# Mutating a minibinder against a fimbrial protein

The target is a fimbrial protein from Enterobacteriaceae. Its site consists mainly of beta strands, which pair with strands of a 76-residue minibinder, and of the loops beside them.

Target sequence: MSIPCSVYALGMQPETTVLIFNEEKNEASISVKNTNSVPSLLQTKIVDIGEAENVLVLSSPSIVKIEPGESQIVRFFLKKNSDFDTQILKRVRFLGVPAKQESNKENSSLTFTVGQSIPLLINPVGLKVDREPWKHLTYSFDGRNIIISNPSKYIVRMYPEVKVNGKKIKVEQSYITPRTKLTIKYERPPSEITIVPVGLYGELRDEYQIKN

Starting binder sequence: MKYKFKFILPNGTIVRIKIEIIPLTPGVKIKKVEVKARAKKKKGPPEVEIEIKIKFPKAKIKIDIDIENEAYDRRQ

Predicted complex (target, then binder):
């Protein structure tokens, strides 16, 4: 038996494509709409990027039933073990589970989960807004790799592709967190490195040539 | 059997799809797993169309789809 399965990207739709959490307010919220045609459970999860953080984000409610076409406000709260002076990047995943799923134990069963995730940017108290943090990026070349460094306190978001001497190279991540590096295998000296930055509110920006 | 797919759409949206297939009959191989993803809109909030085709005799199938919205905050 063959079951062709086509899925339109629906489910739980957050109202924005980025969630900004300002520590000084110690609260953020976002409206999430059930775009499915059936009642569905919304499960909200915070996903850490990289190693363990000294900052924990909690959401409320963590699980809730939403009727078709209706929305639920999800609130977020910060819990920290120590102060931090750089932006922190996490993701929020809004997972939609339909209230009914078809199952036939004798033949086949199919379980779908559809999640939408957006970046969660956490601003420490006292950090001024920088609308063009990609301008802090520098690069170096060690003979085998291009190393793009973010020495700033800001998250740099970008299209996951870097242009080196006109050649487009896909990269595995769309961000470079504060005081970290992105390494690109490239065995020739670069003369020009260009990225497509993503602005504070998720908008693609004009190409930017990274300084050496 | 586990399958992973990653799509980077022109607007920067990343679609990750994990498919787990557990055959109910030992030794039977899944004949076809085909996955496609595309952006449904050029502008505005990302809307993604995903097509999954699986040809199997009997199996338990779990599909996990994650749509990573990276671009656009263009609410009107």
């Amino acid at each position: 038996m063959s079951i062709p399965c086509s899925v339109y990207a629906l489910g739980m739709q957050p109202e924005t494509t980025v969630l900004i959490f300002n520590e000084e307010k110690n609260e953020a919220s976002i409206s999430v709409k059930n775009t499915n045609s059936v009642p569905s459970l919304l499960q909200t999860k915070i996903v850490d990027i990289g190693e363990a953080e000294n900052v924990l984000v909690l959401s409320s409610p963590s699980i809730v039933k939403i009727e078709p076409g209706e929305s639920q406000i999800v609130r977020f709260f910060l819990k920290k073990n120590s102060d931090f002076d750089t932006q922190i990047l996490k993701r929020v995943r809004f997972l939609g589970v339909p209230a009914k799923q078809e199952s036939n134990k004798e033949n086949s069963s199919l379980t779908f989960t559809v999640g939408q995730s957006i970046p969660l940017l956490i601003n420490p108290v006292g950090l001024k807004v920088d609308r063009e943090p990609w301008k802090h990026l520098t690069y170096s070349f060690d003979g085998r790799n291009i190393i793009i460094s973010n020495p700033s306190k800001y998250i740099v978001r970008m299209y996951p592709e870097v242009k080196v001497n006109g050649k487009k190279i896909k990269v595995e991540q769309s961000y470079i967190t504060p005081r970290t590096k992105l390494t690109i295998k490239y065995e020739r000296p670069p003369s020009e490195i260009t990225i497509v930055p993503v602005g504070l509110y998720g908008e693609l920006r004009d190409e930017y040539q990274i300084k050496n | 059997m586990k399958y992973k797919f990653k799509f980077i759409l022109p607007n920067g949206t990343i679609v990750r799809i994990k498919i787990e297939i557990i055959p109910l009959t030992p030794g039977v191989k899944i004949k076809k797993v085909e996955v496609k993803a595309r952006a449904k809109k050029k502008k505005g909030p990302p809307e993604v169309e995903i097509e999954i085709k699986i040809k199997f005799p009997k199996a338990k199938i779990k599909i996990d789809i994650d749509i990573e919205n990276e671009a656009y905050d263009r609410r009107q």

All structures and binding changes here come from a computational model, not from measurement.

1. D73Y replaces a binder loop aspartate that has no lasting contact with the target. Predicted affinity is essentially unchanged. The tyrosine only grazes target Leu204, probably too lightly to matter, and the starting sequence remains the working design.

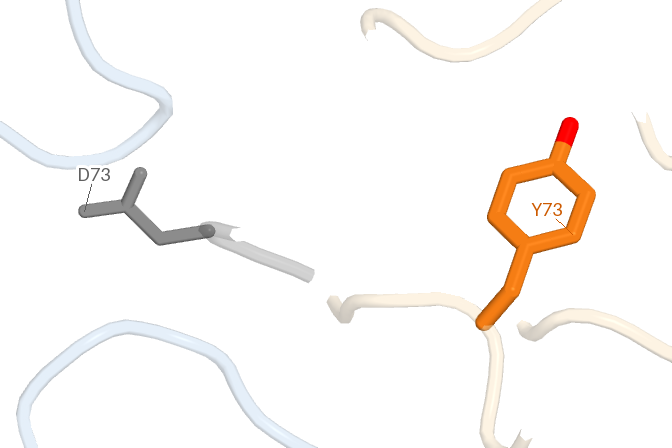
D73Y, with the old binder laid onto the new pose, the old side chain gray and the new one orange; target residues, blue in close-ups, are too distant to be drawn here. Dashes in these pictures mark polar contacts in a single prediction; the text goes by what most predictions agree on, which may be fewer bonds.

2. V48R + I67T alters two binder strands. Val48 makes a backbone hydrogen bond with target Ala9, while Ile67 rests against target Ala9 and Gln116 and pairs with the backbone of Gly115 and Ser117. Computed binding goes down. Arg48 makes only faint contact, and Thr67 keeps the backbone bonds but loses the packing. Lost hydrophobic contact is a plausible cause, though either mutation could be responsible.

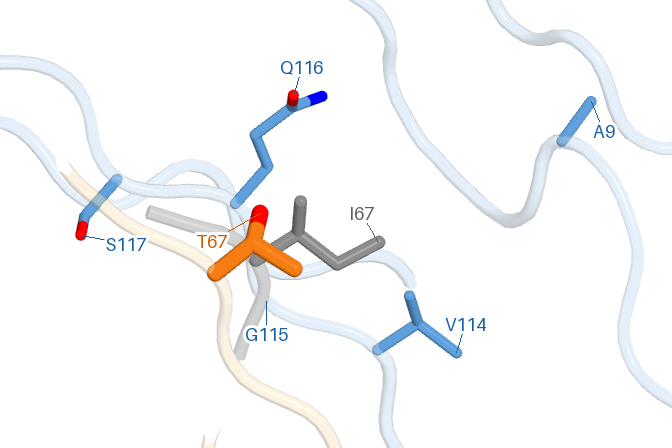
I67T with target Ala9 and Val114 to Ser117.

3. I50V + K55R makes two conservative swaps: Ile50 pairs with the backbone of target Val7, and Lys55 brushes target Ser2. The design comes out level in the prediction and is not kept. Both contacts persist, as one might expect when neither depends much on the side chain.

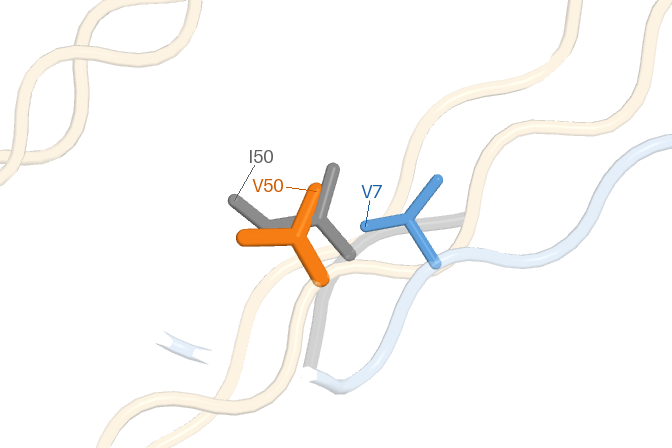
I50V beside target Val7.

4. V48I enlarges the valine whose backbone bonds to target Ala9. Computed binding holds steady, so the valine stays. Ile48 lightly touches target Val7, Tyr8 and Ala9 without that hydrogen bond, suggesting the bond is dispensable.

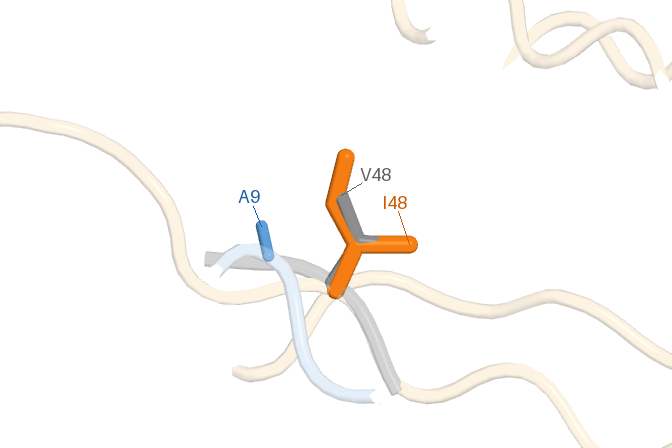
V48I beside target Ala9.

5. P45R + E51K puts two positive charges on one binder strand. Pro45 has no stable target contact, and Glu51 skims target Cys5, Ser6 and Val7. This is a better predicted binder and becomes the working design. Arg45 lies against target Gln13 and hydrogen-bonds to the backbone of Pro14, whereas Lys51 just grazes target Cys5. Arginine's long reach offers a likely explanation, but neither mutation is tested alone.

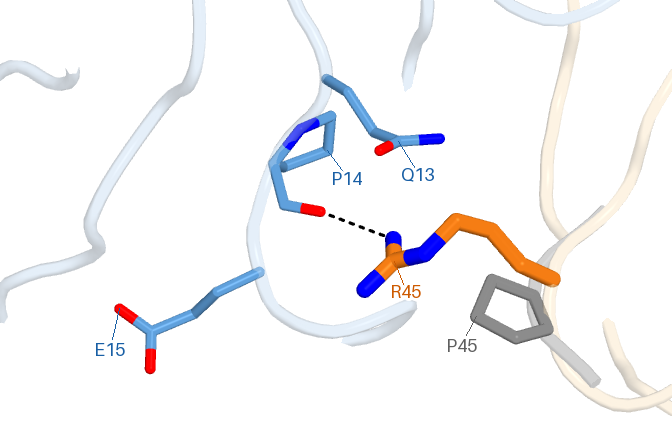
P45R with target Gln13, Pro14 and Glu15.

6. L24H + K60T changes a loop leucine that leans on target Asn107 and a strand lysine that brushes target Lys105 and Ser109. Predicted affinity hardly moves, and neither mutation is retained. His24 still meets target Asn107 and Thr60 skims target Ser109, so both positions appear tolerant.

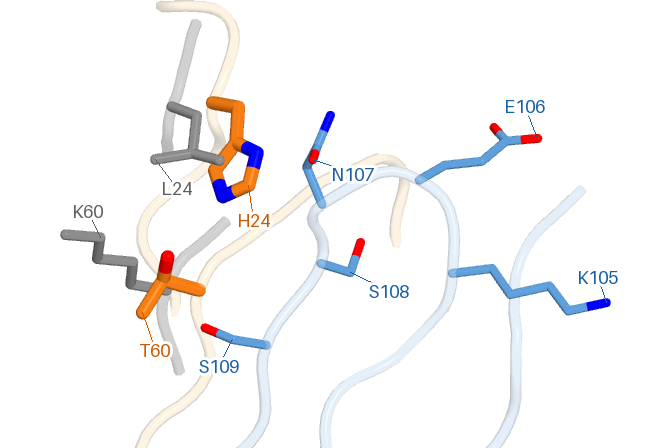
L24H + K60T with target Lys105 to Ser109.

7. E70N removes a loop glutamate that forms a salt bridge with target Arg91 and hydrogen bonds with target Arg157 and Ser174. Predicted affinity increases, and the mutation joins the working design. Asn70 hydrogen-bonds to target Arg91, while its neighbor Asn69 gains a backbone bond to that arginine and packs against target Gln116 and Ile118. Binder Ala71 and Tyr72 give up some contacts, but the shorter polar side chain may let the loop settle more closely around Asn69.

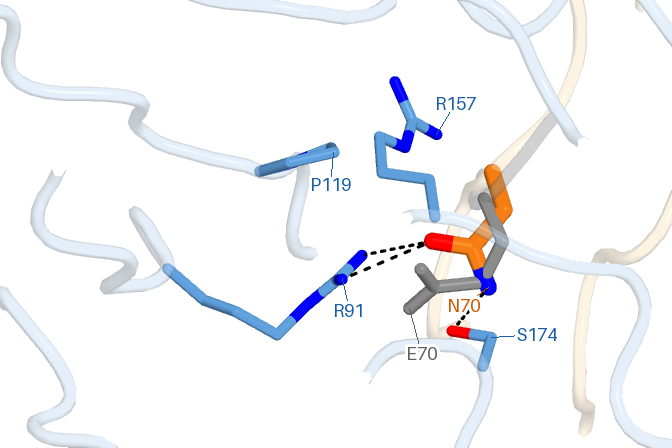
E70N with target Arg91, Pro119, Arg157 and Ser174.

8. A71I + D73Y adds bulk to the same loop. The backbone of Ala71 bonds to target Thr17, and Asp73 now grazes target Glu15, Thr17 and Tyr201. The pair comes out behind in the prediction. Both new side chains reach target Leu204, and Ile71 also meets target Tyr159. However, the bond to Thr17 disappears and binder Tyr72 loses its packing against target Tyr201 and Glu203, so the bulk may displace the loop.

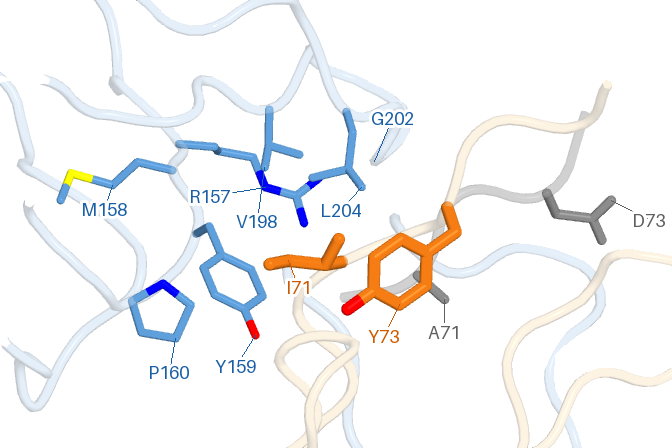
A71I + D73Y with target residues including Tyr159, Val198 and Leu204.

9. N69I + Q76R replaces two amides. Asn69 sits among target Thr17, Gln116 and Ile118, with hydrogen bonds to Arg91, Gln116 and Ser117. Gln76 lies against target Thr16 and Tyr201 and bonds to Thr17 and Tyr201. Computed binding goes down sharply. The binder shifts, Ile69 makes only backbone bonds to target Gly115 and Ser117, and Arg76 finds no steady partner. Disrupting two polar networks at once probably accounts for the large drop.

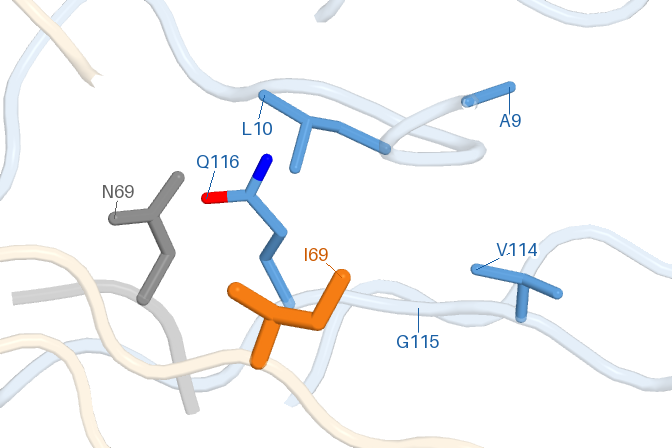
N69I, with the old binder laid onto the new pose, near target Ala9, Leu10 and Val114 to Gln116.

10. K51I + N70M substitutes hydrophobic residues for Lys51, now resting on target Tyr8, and Asn70, which bonds to target Arg91. The result is a poorer predicted binder. Both interactions vanish: Ile51 merely skims target Cys5 and Ser6, and Met70 brushes target Leu10, Thr17 and Gln116. Methionine lacks the oxygen that glutamate and asparagine offer the arginine, which may explain part of the loss.

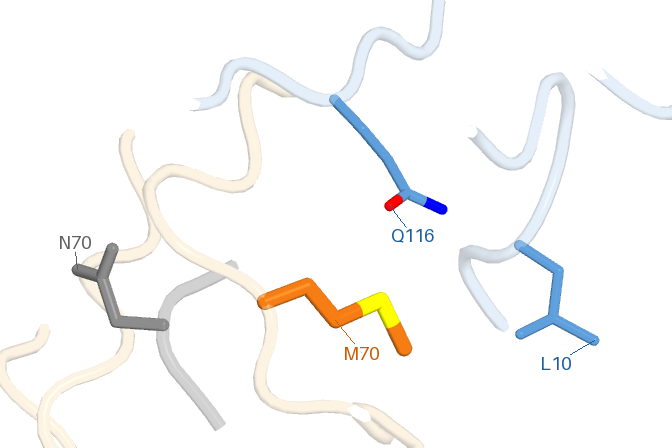
N70M, with the old binder laid onto the new pose, near target Leu10 and Gln116.

11. I61H + I67S makes two strand positions polar. Besides pairing with the target's backbone, Ile61 packs against target Leu110, and Ile67 against target Leu10 and Gln116. Predicted affinity decreases greatly. The binder cannot be placed reliably, so its new contacts are unknown. The strand may need hydrophobic side chains to hold its backbone pairing in place.

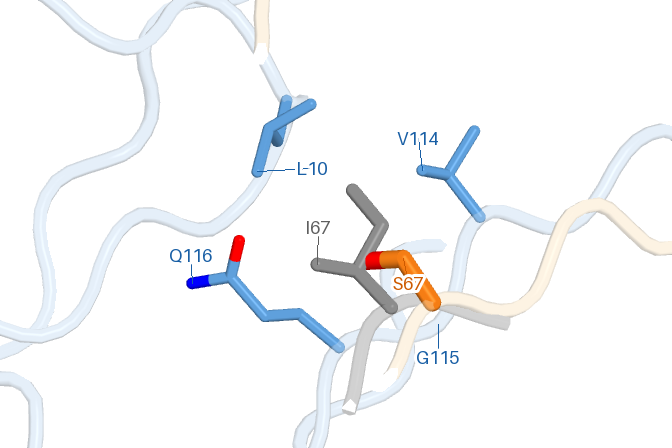
I67S with target Leu10 and Val114 to Gln116.

12. A71I, now alone, replaces the alanine whose backbone bonds to target Thr17. It is predicted to diminish binding. Ile71 nestles against target Tyr159, Val198 and Leu204, but the Thr17 bond is lost, as is the packing of binder Asn69 against target Thr17 and Gln116. Reaching this hydrophobic patch apparently costs the loop more than it gains.

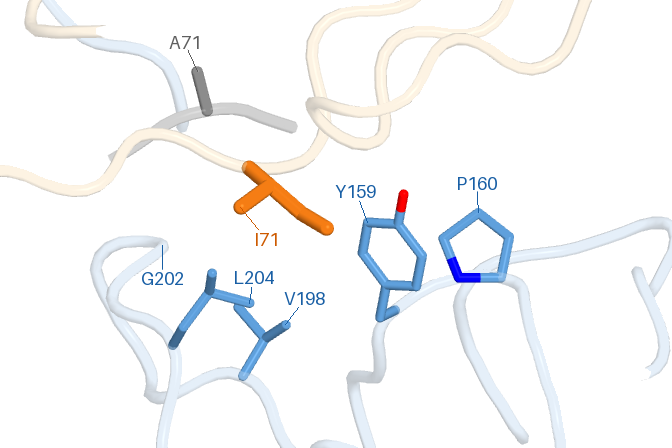
A71I with target Tyr159, Pro160, Val198, Gly202 and Leu204.

13. K55E reverses the charge of a strand residue that grazes target Ser2. Computed binding stays about the same, and the lysine is kept. Glu55 sits more firmly against that serine, yet charge seems to matter little here.

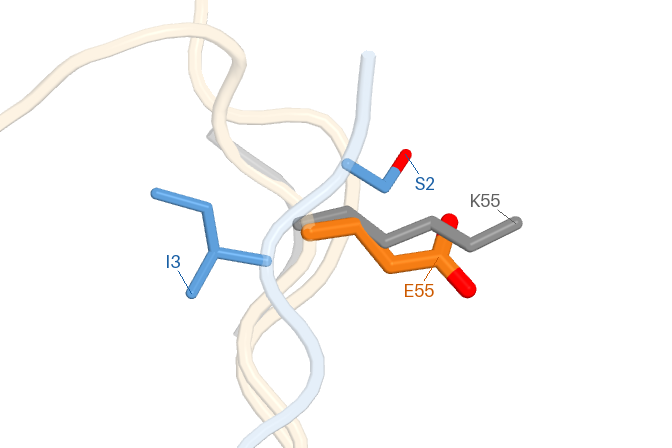
K55E with target Ser2 and Ile3.

14. L24H + N69D changes the leucine beside target Asn107 and the asparagine tucked among target Thr17, Gln116 and Ile118. The design comes out far behind in the prediction. His24 barely reaches target Asn107. Asp69 forms a salt bridge with target Arg91 and bonds to Ser174, but loses the asparagine's packing and its bond to target Gln116. Since L24H is tolerated in design 6, the likelier cause is the aspartate, whose side chain cannot donate a hydrogen bond.

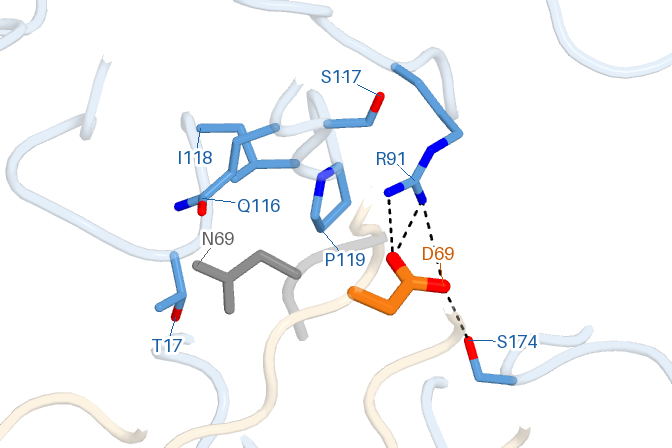
N69D with target residues including Thr17, Arg91, Gln116 and Ser174.

15. K55T + I67Q replaces the lysine near target Ser2 and the isoleucine lying against target Leu10 and Gln116. Predicted affinity decreases. Thr55 gains a hydrogen bond to the serine, while Gln67 keeps its backbone pairing and its contact with target Gln116 but leaves Leu10. Given the tolerance of position 55, the lost hydrophobic contact is the more probable reason.

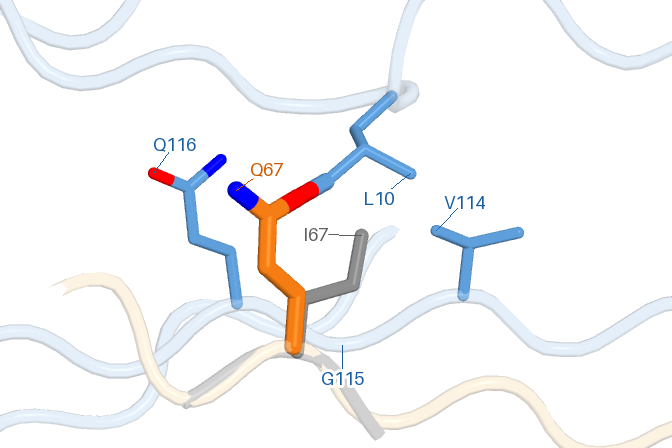
I67Q with target Leu10 and Val114 to Gln116.

16. D64L + N69I changes a strand aspartate that brushes target Thr113 and the loop asparagine that bonds to target Gln116. This is a poorer predicted binder. Leu64 packs against the threonine, and Ile69 preserves the backbone bonds and some packing. It loses the hydrogen bond to target Gln116 and the contact with Ile118, again suggesting that the amide matters.

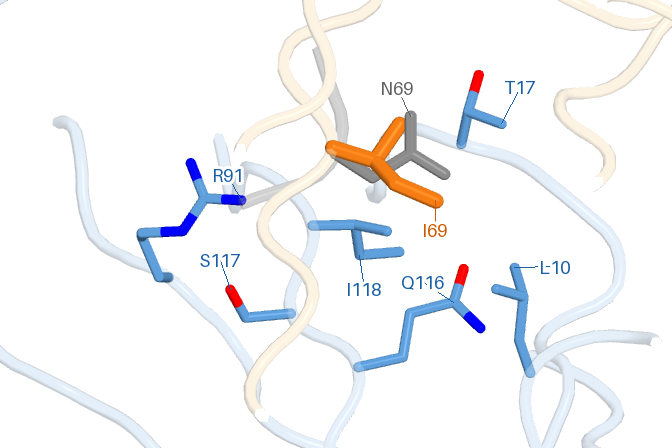
N69I with target residues including Thr17, Arg91, Gln116 and Ile118.

The best design overall is design 7, carrying P45R + E51K + E70N. It is a far better predicted binder than the start, and its interface is modelled with confidence.

Final binder sequence: MKYKFKFILPNGTIVRIKIEIIPLTPGVKIKKVEVKARAKKKKGRPEVEIKIKIKFPKAKIKIDIDIENNAYDRRQ

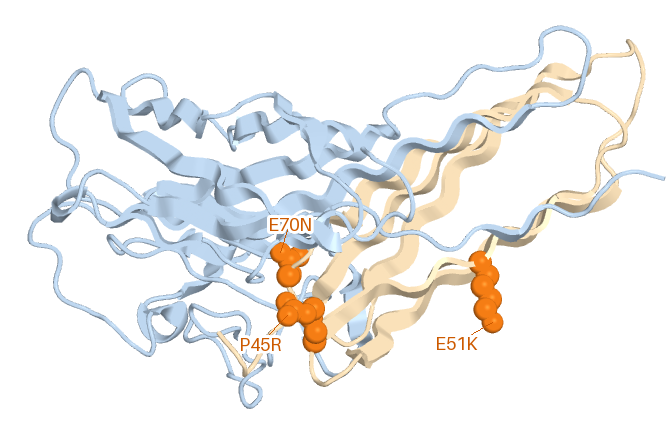
The final complex, with the target pale blue, the binder pale orange and the side chains of P45R + E51K + E70N as orange spheres.

The predictions favor a binder strand paired along target Ser109 to Ser117, with isoleucines at binder positions 61, 63, 65 and 67 covering target Leu110, Phe112, Val114 and Leu10. Binder Asp66 adds a salt bridge to target Arg93. On the other paired strand, they favor Arg45 and Lys51 together, long basic side chains that reach target Gln13 and Tyr8.

Toward the binder's C-terminus, they favor neutral amides and a small residue: Asn69 against target Gln116 and Ile118, Asn70 at target Arg91, and Ala71 and probably Gln76 at target Thr17. Binder positions 24, 55, 60 and 73 appear tolerant, as do 48 and 50 for conservative swaps. The predictions argue against bulk at 71 and, on the evidence of paired mutations, against polar residues at 67 and perhaps 61, isoleucine or aspartate at 69, and methionine at 70.